The site on this helix-turn-helix ArsR-type domain-containing protein from Myxococcales poses a mixed chemical problem. Its helices present charged arginines and polar glutamines and serines beside nonpolar methionine and proline, with strands and loops adding to the same surface. A partner has to cover the nonpolar patches without stranding the polar groups between them.

Target sequence: METKSADRARLPSDTSVEADTCGVEFVNEENVAHVLAAMPDEDTLDRTASEFSLLADPTRLRILYALSFHELCVCDLARVLGRSMPATSQQLQRLRREGVVKCRMQGKLAYYRLESPTLERAVCEAFARHQERSR

Starting binder, a 90-residue minibinder: NETEDDVRDALRDLLDTFNNTDDADLYDAAHAVFADAFLAFAATLDDPTPDAQAIIDDPALGFDNFMVEYLLDFDDDEDFIDHFMEKVSQ

Backbone model:
């Protein structure tokens, strides 16, 4: 006989009937309800996590930071990275697939610009804060 | 022909590498194999198409726009490979 009803996420706050310890069982239900009401949906969390995962690579960080200064072509970025054009294009196409950069054609070259204000702020703040600390 | 089959095989490997790893050295190696196969194929052409000539002139740059098409317009690698071979074979 097991029942399971689900849940009641909202149990009333009760006085602890156990020891005088306010361990993990003390829950501020008002704060929890506020957070739950503000929590983004699963699709938003998944997309946001995917976008931030792009920061977990030094080569992509260098590309994003370079693009925070100027619109650059693949040749410019290859020179900035000290890498081949194919490998640089590989990373740019991944960033484009995720929608964080866009490109326009000028002649036979694609020029890329950063299209994620969130990632731009993250990269610029991380490196500016780092530079301040090393002064 | 044999050179066409070599290009198809090399392109297939390049797309597999693109889709399955971030390793730049592996991608560069796959691209070099593709470039060599394509130049051998292109040597059999009497009058290369503009797309083929762009790759002959600069394999990395001339191929770059095909990767853009791959990502935007194709769900199936073999359909893209067929499209590429049609564009470069005329």

All structures and outcomes here are a model's predictions, and none is a laboratory measurement. Each mutant alters the binder and is compared with the current lead, which is initially the starting design.

## Mutant 1: position 22

Changing aspartate 22 to glycine is predicted to be damaging. In the current lead, this loop residue forms salt bridges with target Arg60 and Arg94, while the mutant has no reliable docked structure. Glycine removes the carboxylate and loosens the backbone, and either could contribute.

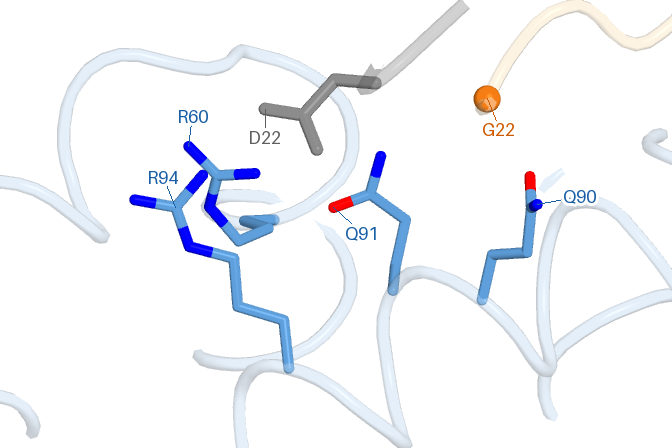
Aspartate 22 to glycine near target Arg60 and Arg94, with the old side chain gray, the new one orange and target residues blue. Throughout, dashed lines are the polar contacts of just the one model drawn; the text counts only contacts that most of the models share.

## Mutant 2: positions 27 and 31

Tyrosine 27 to phenylalanine, together with histidine 31 to glycine, is predicted to be damaging. Both original rings project from helix 2 onto target Pro86, and Tyr27 also meets target Gln90. The mutant cannot be placed with confidence. It lacks a hydroxyl at one position and a whole side chain at the other, and their effects cannot be separated.

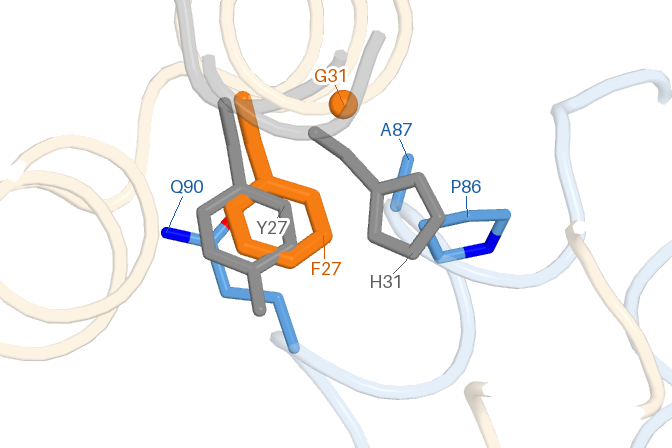
Tyrosine 27 to phenylalanine and histidine 31 to glycine, with target Pro86 and Gln90.

## Mutant 3: position 61

A damaging effect is predicted for leucine 61 to tyrosine. The leucine, in helix 4, rests against target Met85 and Leu109, whereas tyrosine yields no dependable complex. A long, rigid ring may be hard to accommodate there.

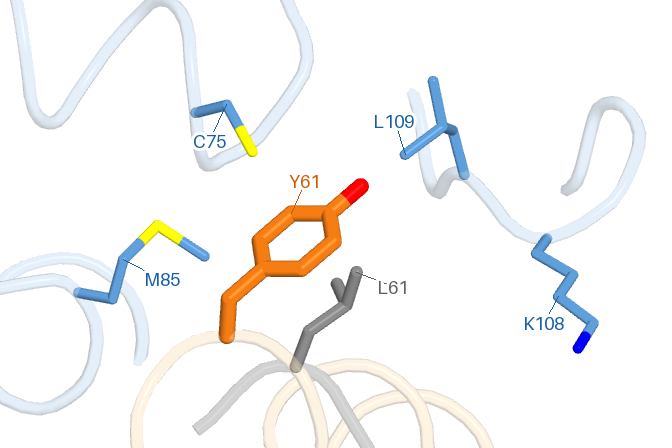
Leucine 61 to tyrosine beside target Met85 and Leu109.

## Mutant 4: positions 21 and 27

Combining threonine 21 to isoleucine with tyrosine 27 to tryptophan is predicted to be damaging. The loop residue Thr21 makes backbone hydrogen bonds with target Gln90 and Arg94, and Tyr27 covers target Pro86 and Gln90. The mutant's placement is uncertain. Isoleucine might reshape the loop, or the larger indole might crowd the target helix.

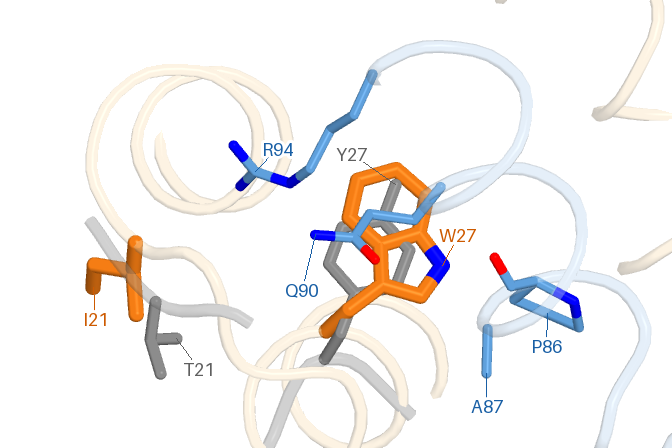
Threonine 21 to isoleucine and tyrosine 27 to tryptophan, with target Pro86, Gln90 and Arg94.

## Mutant 5: position 64

Aspartate 64 to glutamate is predicted to be tolerated, with essentially no difference. This helix 4 position keeps its hydrogen bond to target Ser89, and the longer chain reaches target Val74. Binder Leu71 also gains contact with target Arg96. These additions bring no evident benefit, and the change is not retained.

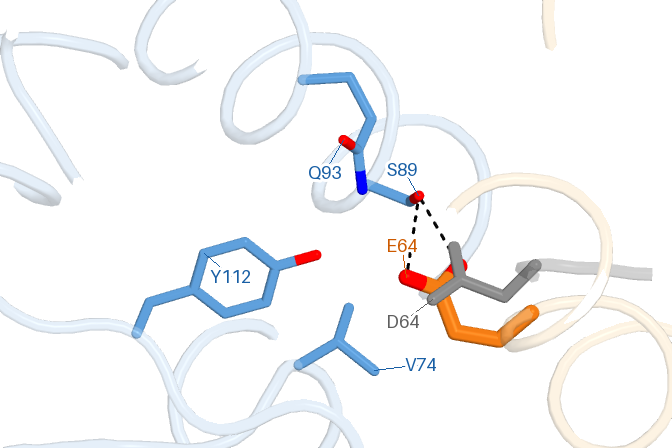
Aspartate 64 to glutamate near target Val74 and Ser89.

## Mutant 6: positions 22 and 24

Aspartate 22 to tyrosine, paired with alanine 24 to glycine, is predicted to be damaging. Ala24, in helix 2, only grazes target Arg83, Ala87 and Gln90, whereas Asp22 makes salt bridges. No trustworthy complex emerges. The missing charge is a plausible cause, although glycine could also weaken the helix.

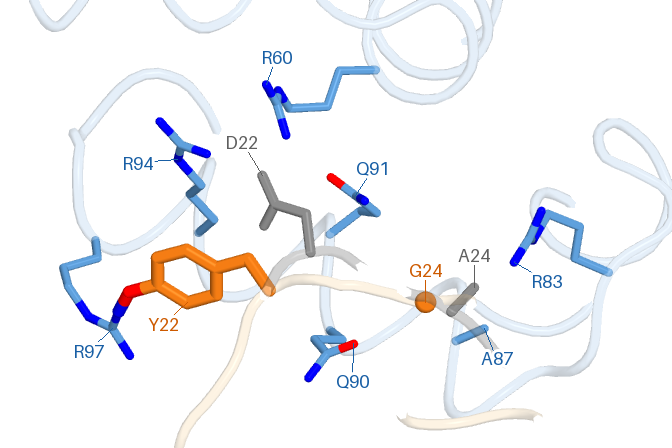
Aspartate 22 to tyrosine and alanine 24 to glycine, with target Arg60, Arg83, Ala87 and Arg94.

## Mutant 7: positions 18 and 22

The prediction for phenylalanine 18 to leucine with aspartate 22 to isoleucine is damaging. Phe18, in helix 1, lies against target Gln90 and Gln93 and makes a backbone hydrogen bond with target Arg94. The mutant, which has no well-defined pose, gives up both that flat ring and the nearby carboxylate, so neither can be blamed alone.

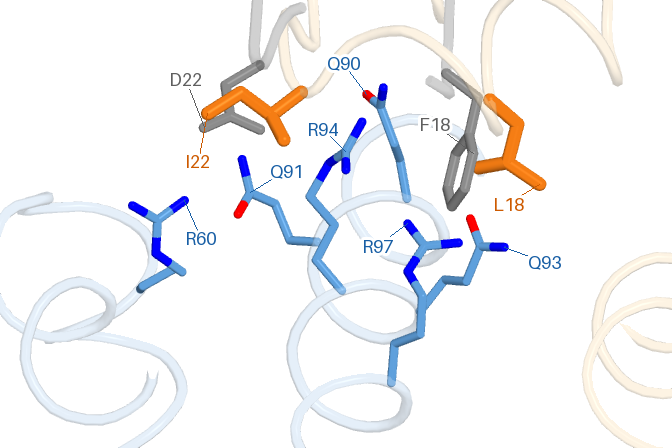
Phenylalanine 18 to leucine and aspartate 22 to isoleucine, with target Arg60, Gln90, Gln93 and Arg94.

## Mutant 8: position 61

Changing leucine 61 to glutamine is predicted to be strongly advantageous. Glutamine keeps the contact with target Met85 but loses that with target Leu109. In helix 1, Thr17 and Phe18 gain backbone hydrogen bonds with target Gln90, and Phe18 now lies against target Arg94. A slender, flexible side chain may let the whole binder settle more favorably, which would also fit the result for bulky tyrosine. This mutant becomes the current lead.

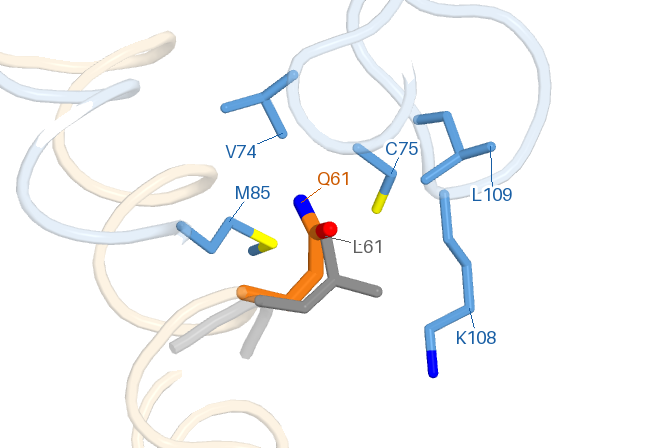
Leucine 61 to glutamine beside target Met85 and Leu109.

## Mutant 9: positions 67 and 72

Methionine 67 to isoleucine plus leucine 72 to methionine is predicted to be severely damaging. In helix 4 of the current lead, Met67 contacts target Gln93 and makes a backbone hydrogen bond with target Arg96, while Leu72 rests on target Arg96 and Arg97. The mutant does not dock convincingly. Both positions stay hydrophobic, suggesting that shape matters at one or both.

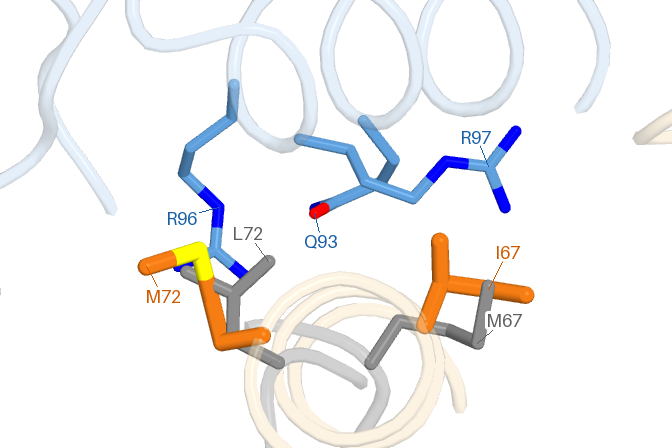
Methionine 67 to isoleucine and leucine 72 to methionine, overlaid on the earlier design's pose, with target Gln93, Arg96 and Arg97.

## Mutant 10: position 18

Phenylalanine 18 to tyrosine is predicted to be highly damaging. The ring stays on target Gln90 and Gln93 and gains a hydrogen bond to the Gln93 backbone, but no longer rests on target Arg94. Its backbone hydrogen bond moves from Gln90 to Arg94. Binder Met67 also loses its bond with target Arg96, while binder Leu71 gains contact with target Arg97. Satisfying the added hydroxyl may displace the surrounding interface.

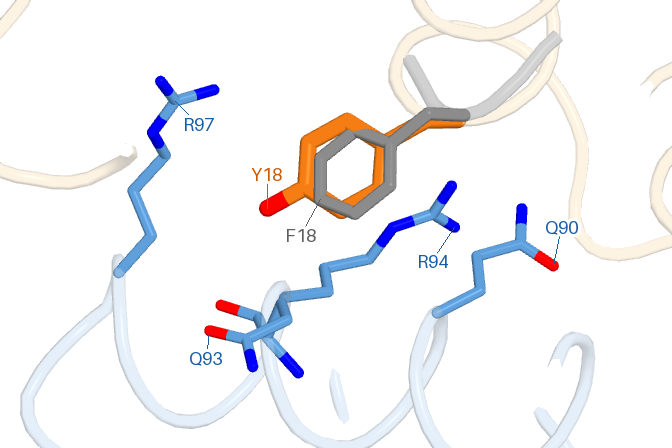
Phenylalanine 18 to tyrosine among target Gln90, Gln93 and Arg94.

## Mutant 11: position 64

Replacing aspartate 64 with serine is predicted to be tolerated, leaving the design about level. In the current lead, Asp64 hydrogen-bonds to target Ser89 and Gln93; serine keeps only the bond to Ser89. Negative charge thus appears dispensable here. The current lead retains aspartate.

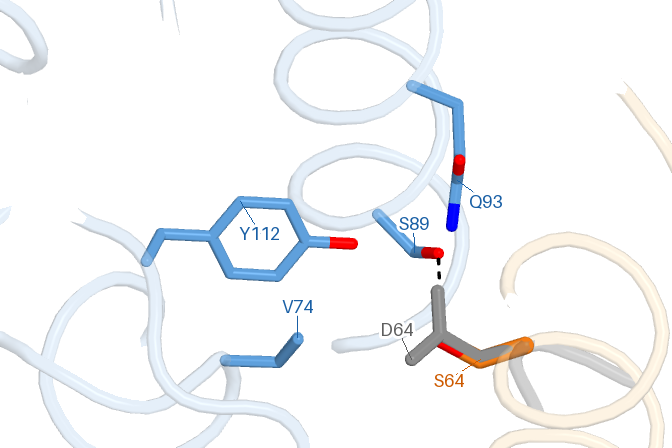
Aspartate 64 to serine near target Ser89 and Gln93.

## Mutant 12: positions 60 and 72

Together, alanine 60 to phenylalanine and leucine 72 to tyrosine are predicted to be damaging. In helix 4, Phe60 extends alanine's contacts with target Met85 and Pro86 to Val74 and Ser89, and Tyr72 stays on target Arg96 and Arg97. However, binder Gln61 leaves target Met85, binder Ala24 leaves target Arg83, and binder Phe18 trades packing on target Arg94 for a backbone hydrogen bond. The added bulk may push neighbors out of position.

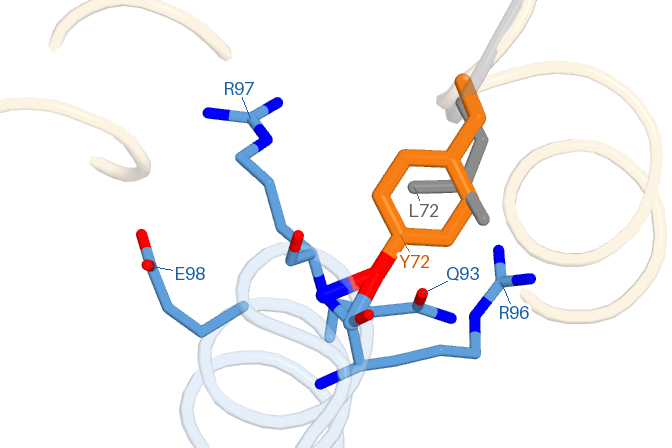
Leucine 72 to tyrosine beside target Arg96 and Arg97.

## Mutant 13: positions 19 and 72

A severely damaging effect is predicted for asparagine 19 to serine with leucine 72 to isoleucine. Asn19, in helix 1, hydrogen-bonds to target Arg97, which Leu72 also touches. No credible pose is found for the mutant. Serine may be too short to reach that arginine, or isoleucine's branching may fit poorly against it.

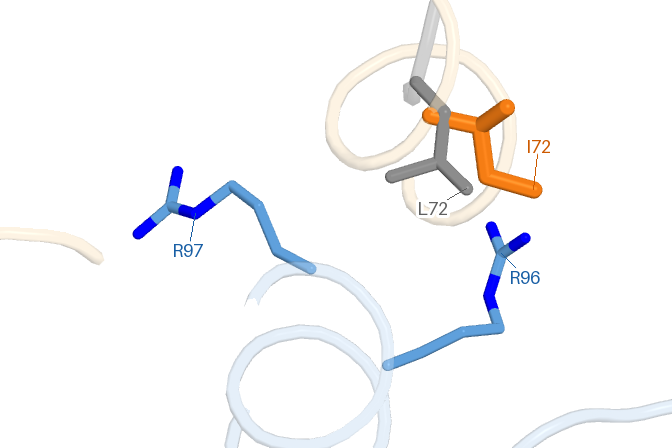
Leucine 72 to isoleucine, overlaid on the earlier design's pose, with target Arg96 and Arg97.

## Mutant 14: position 22

Aspartate 22 to asparagine is predicted to be severely damaging. In the current lead, the aspartate pairs with target Arg60 and Arg94 and hydrogen-bonds to target Gln91, despite lying close to the like-charged target Asp57. The mutant has no reliable pose. Since asparagine nearly preserves the shape, charge is probably what matters, consistent with the glycine, tyrosine and isoleucine mutants.

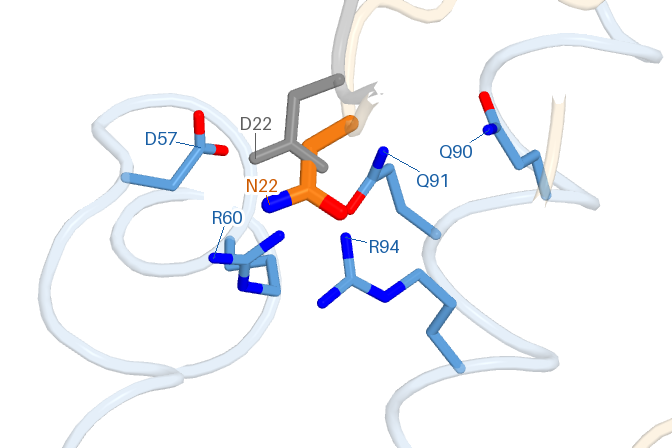
Aspartate 22 to asparagine, overlaid on the earlier design's pose, with target Asp57, Arg60, Gln91 and Arg94.

## Mutant 15: position 64

For aspartate 64 to asparagine, the predicted effect is damaging. The amide keeps the hydrogen bonds to target Ser89 and Gln93 and adds contact with target Met85. These contacts do not explain the decline, nor does lost charge alone, since serine is tolerated.

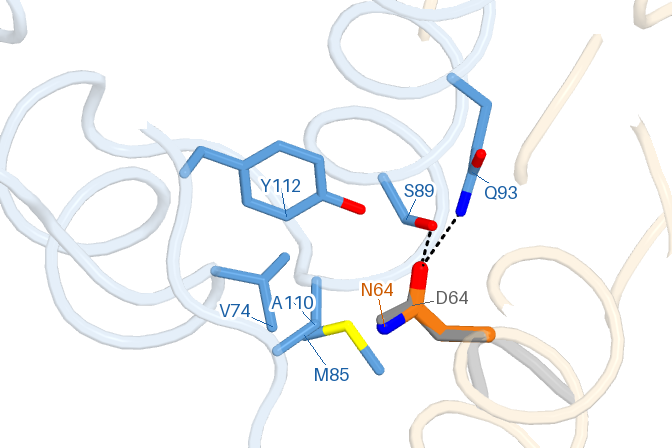
Aspartate 64 to asparagine near target Met85, Ser89 and Gln93.

## Mutant 16: position 27

Changing tyrosine 27 to serine is predicted to be highly damaging. The ring that covers target Pro86 and Gln90 is gone, and the complex can no longer be modelled confidently. A hydroxyl on a short stem apparently cannot replace that broad surface.

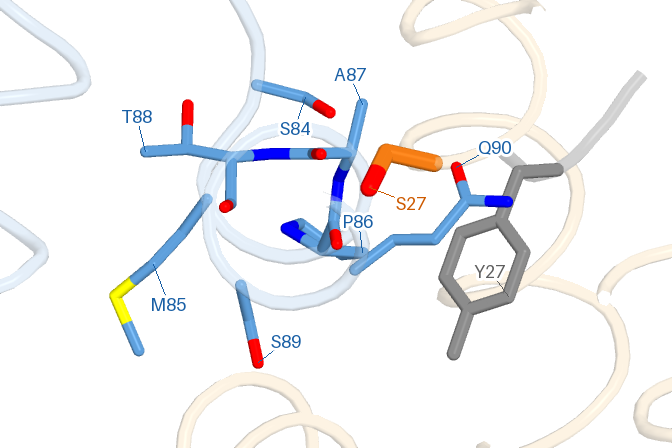
Tyrosine 27 to serine, overlaid on the earlier design's pose, with target Pro86 and Gln90.

## Mutant 17: positions 31 and 64

Histidine 31 to phenylalanine, combined with aspartate 64 to histidine, is predicted to be advantageous. Phe31 preserves the contact with target Pro86 using a less polar ring. His64 keeps the hydrogen bond to target Ser89, adds one to target Tyr112, and nestles against target Val74 and Tyr112; its link with target Gln93 is now a backbone hydrogen bond. An imidazole can both pack and hydrogen-bond, which may suit this mixed surface, but neither change is tested alone. Both are carried into the current lead.

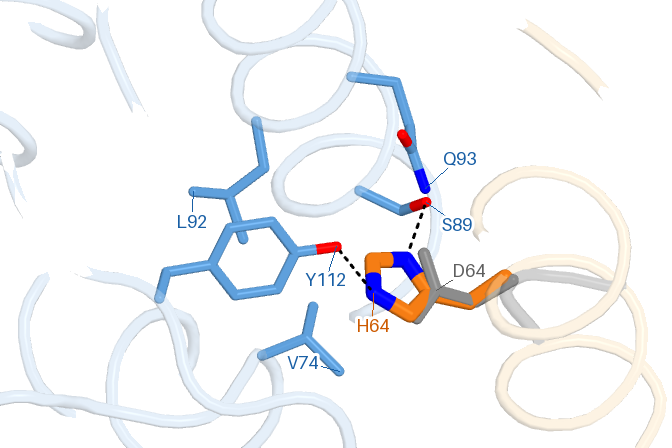
Aspartate 64 to histidine among target Val74, Ser89, Gln93 and Tyr112.

## Mutant 18: positions 61 and 65

Glutamine 61 to threonine with asparagine 65 to valine is predicted to be severely damaging. Gln61 touches target Met85, and Asn65 hydrogen-bonds to the backbone of target Lys108. The mutant's docking is unresolved. Valine cannot make that side-chain bond, and both new residues are beta-branched, which may destabilize helix 4.

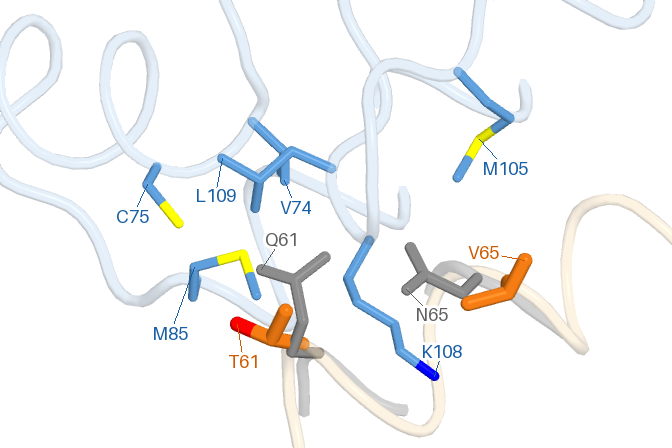
Glutamine 61 to threonine and asparagine 65 to valine, with target Met85 and Lys108.

## Mutant 19: position 68

Valine 68 to phenylalanine is predicted to be damaging. This helix 4 position keeps its backbone hydrogen bond with target Arg96 and its contacts with target Cys103 and Ala110, and now also reaches target Met105. Crowding against the strands is possible, though the contacts show no clear cause.

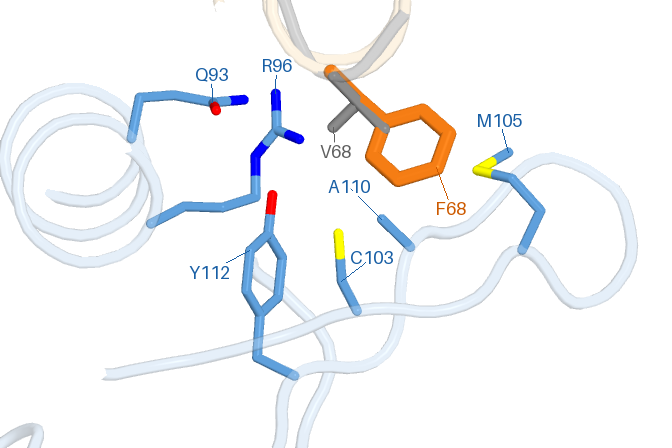
Valine 68 to phenylalanine near target Cys103, Met105 and Ala110.

## The final design and the site's preferences

The best design overall is mutant 17, which carries leucine 61 to glutamine, histidine 31 to phenylalanine and aspartate 64 to histidine. It is predicted to be strongly advantageous relative to the start, and its interface is modelled with confidence.

Final sequence: NETEDDVRDALRDLLDTFNNTDDADLYDAAFAVFADAFLAFAATLDDPTPDAQAIIDDPAQGFHNFMVEYLLDFDDDEDFIDHFMEKVSQ

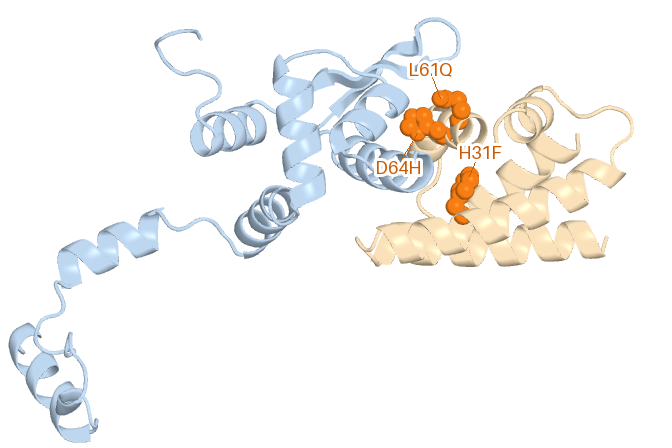
The whole final complex, with the target pale blue, the binder pale orange and side chains that differ from the start as orange spheres.

The predictions favor a carboxylate at binder position 22, facing target Arg60 and Arg94, with phenylalanine at 18 and tyrosine at 27 against the target helix bearing Pro86 and Gln90. Along helix 4, they favor flexible glutamine at 61 beside target Met85 and compact valine at 68 against the strands. Position 64 is more permissive, and every accepted residue there hydrogen-bonds to target Ser89, although that bond is no guarantee; histidine does best, in company with Phe31. Binder Asn19, Thr21, Ala60, Asn65, Met67 and Leu72 also contact the target and seem worth keeping, though they are changed only in pairs.

The predictions disfavor neutralizing position 22, cutting the ring from 27, adding a hydroxyl to Phe18, and placing asparagine at 64 or large aromatics at 61 or 68. Extra contact is not enough in itself, especially where it disturbs the neighboring fit.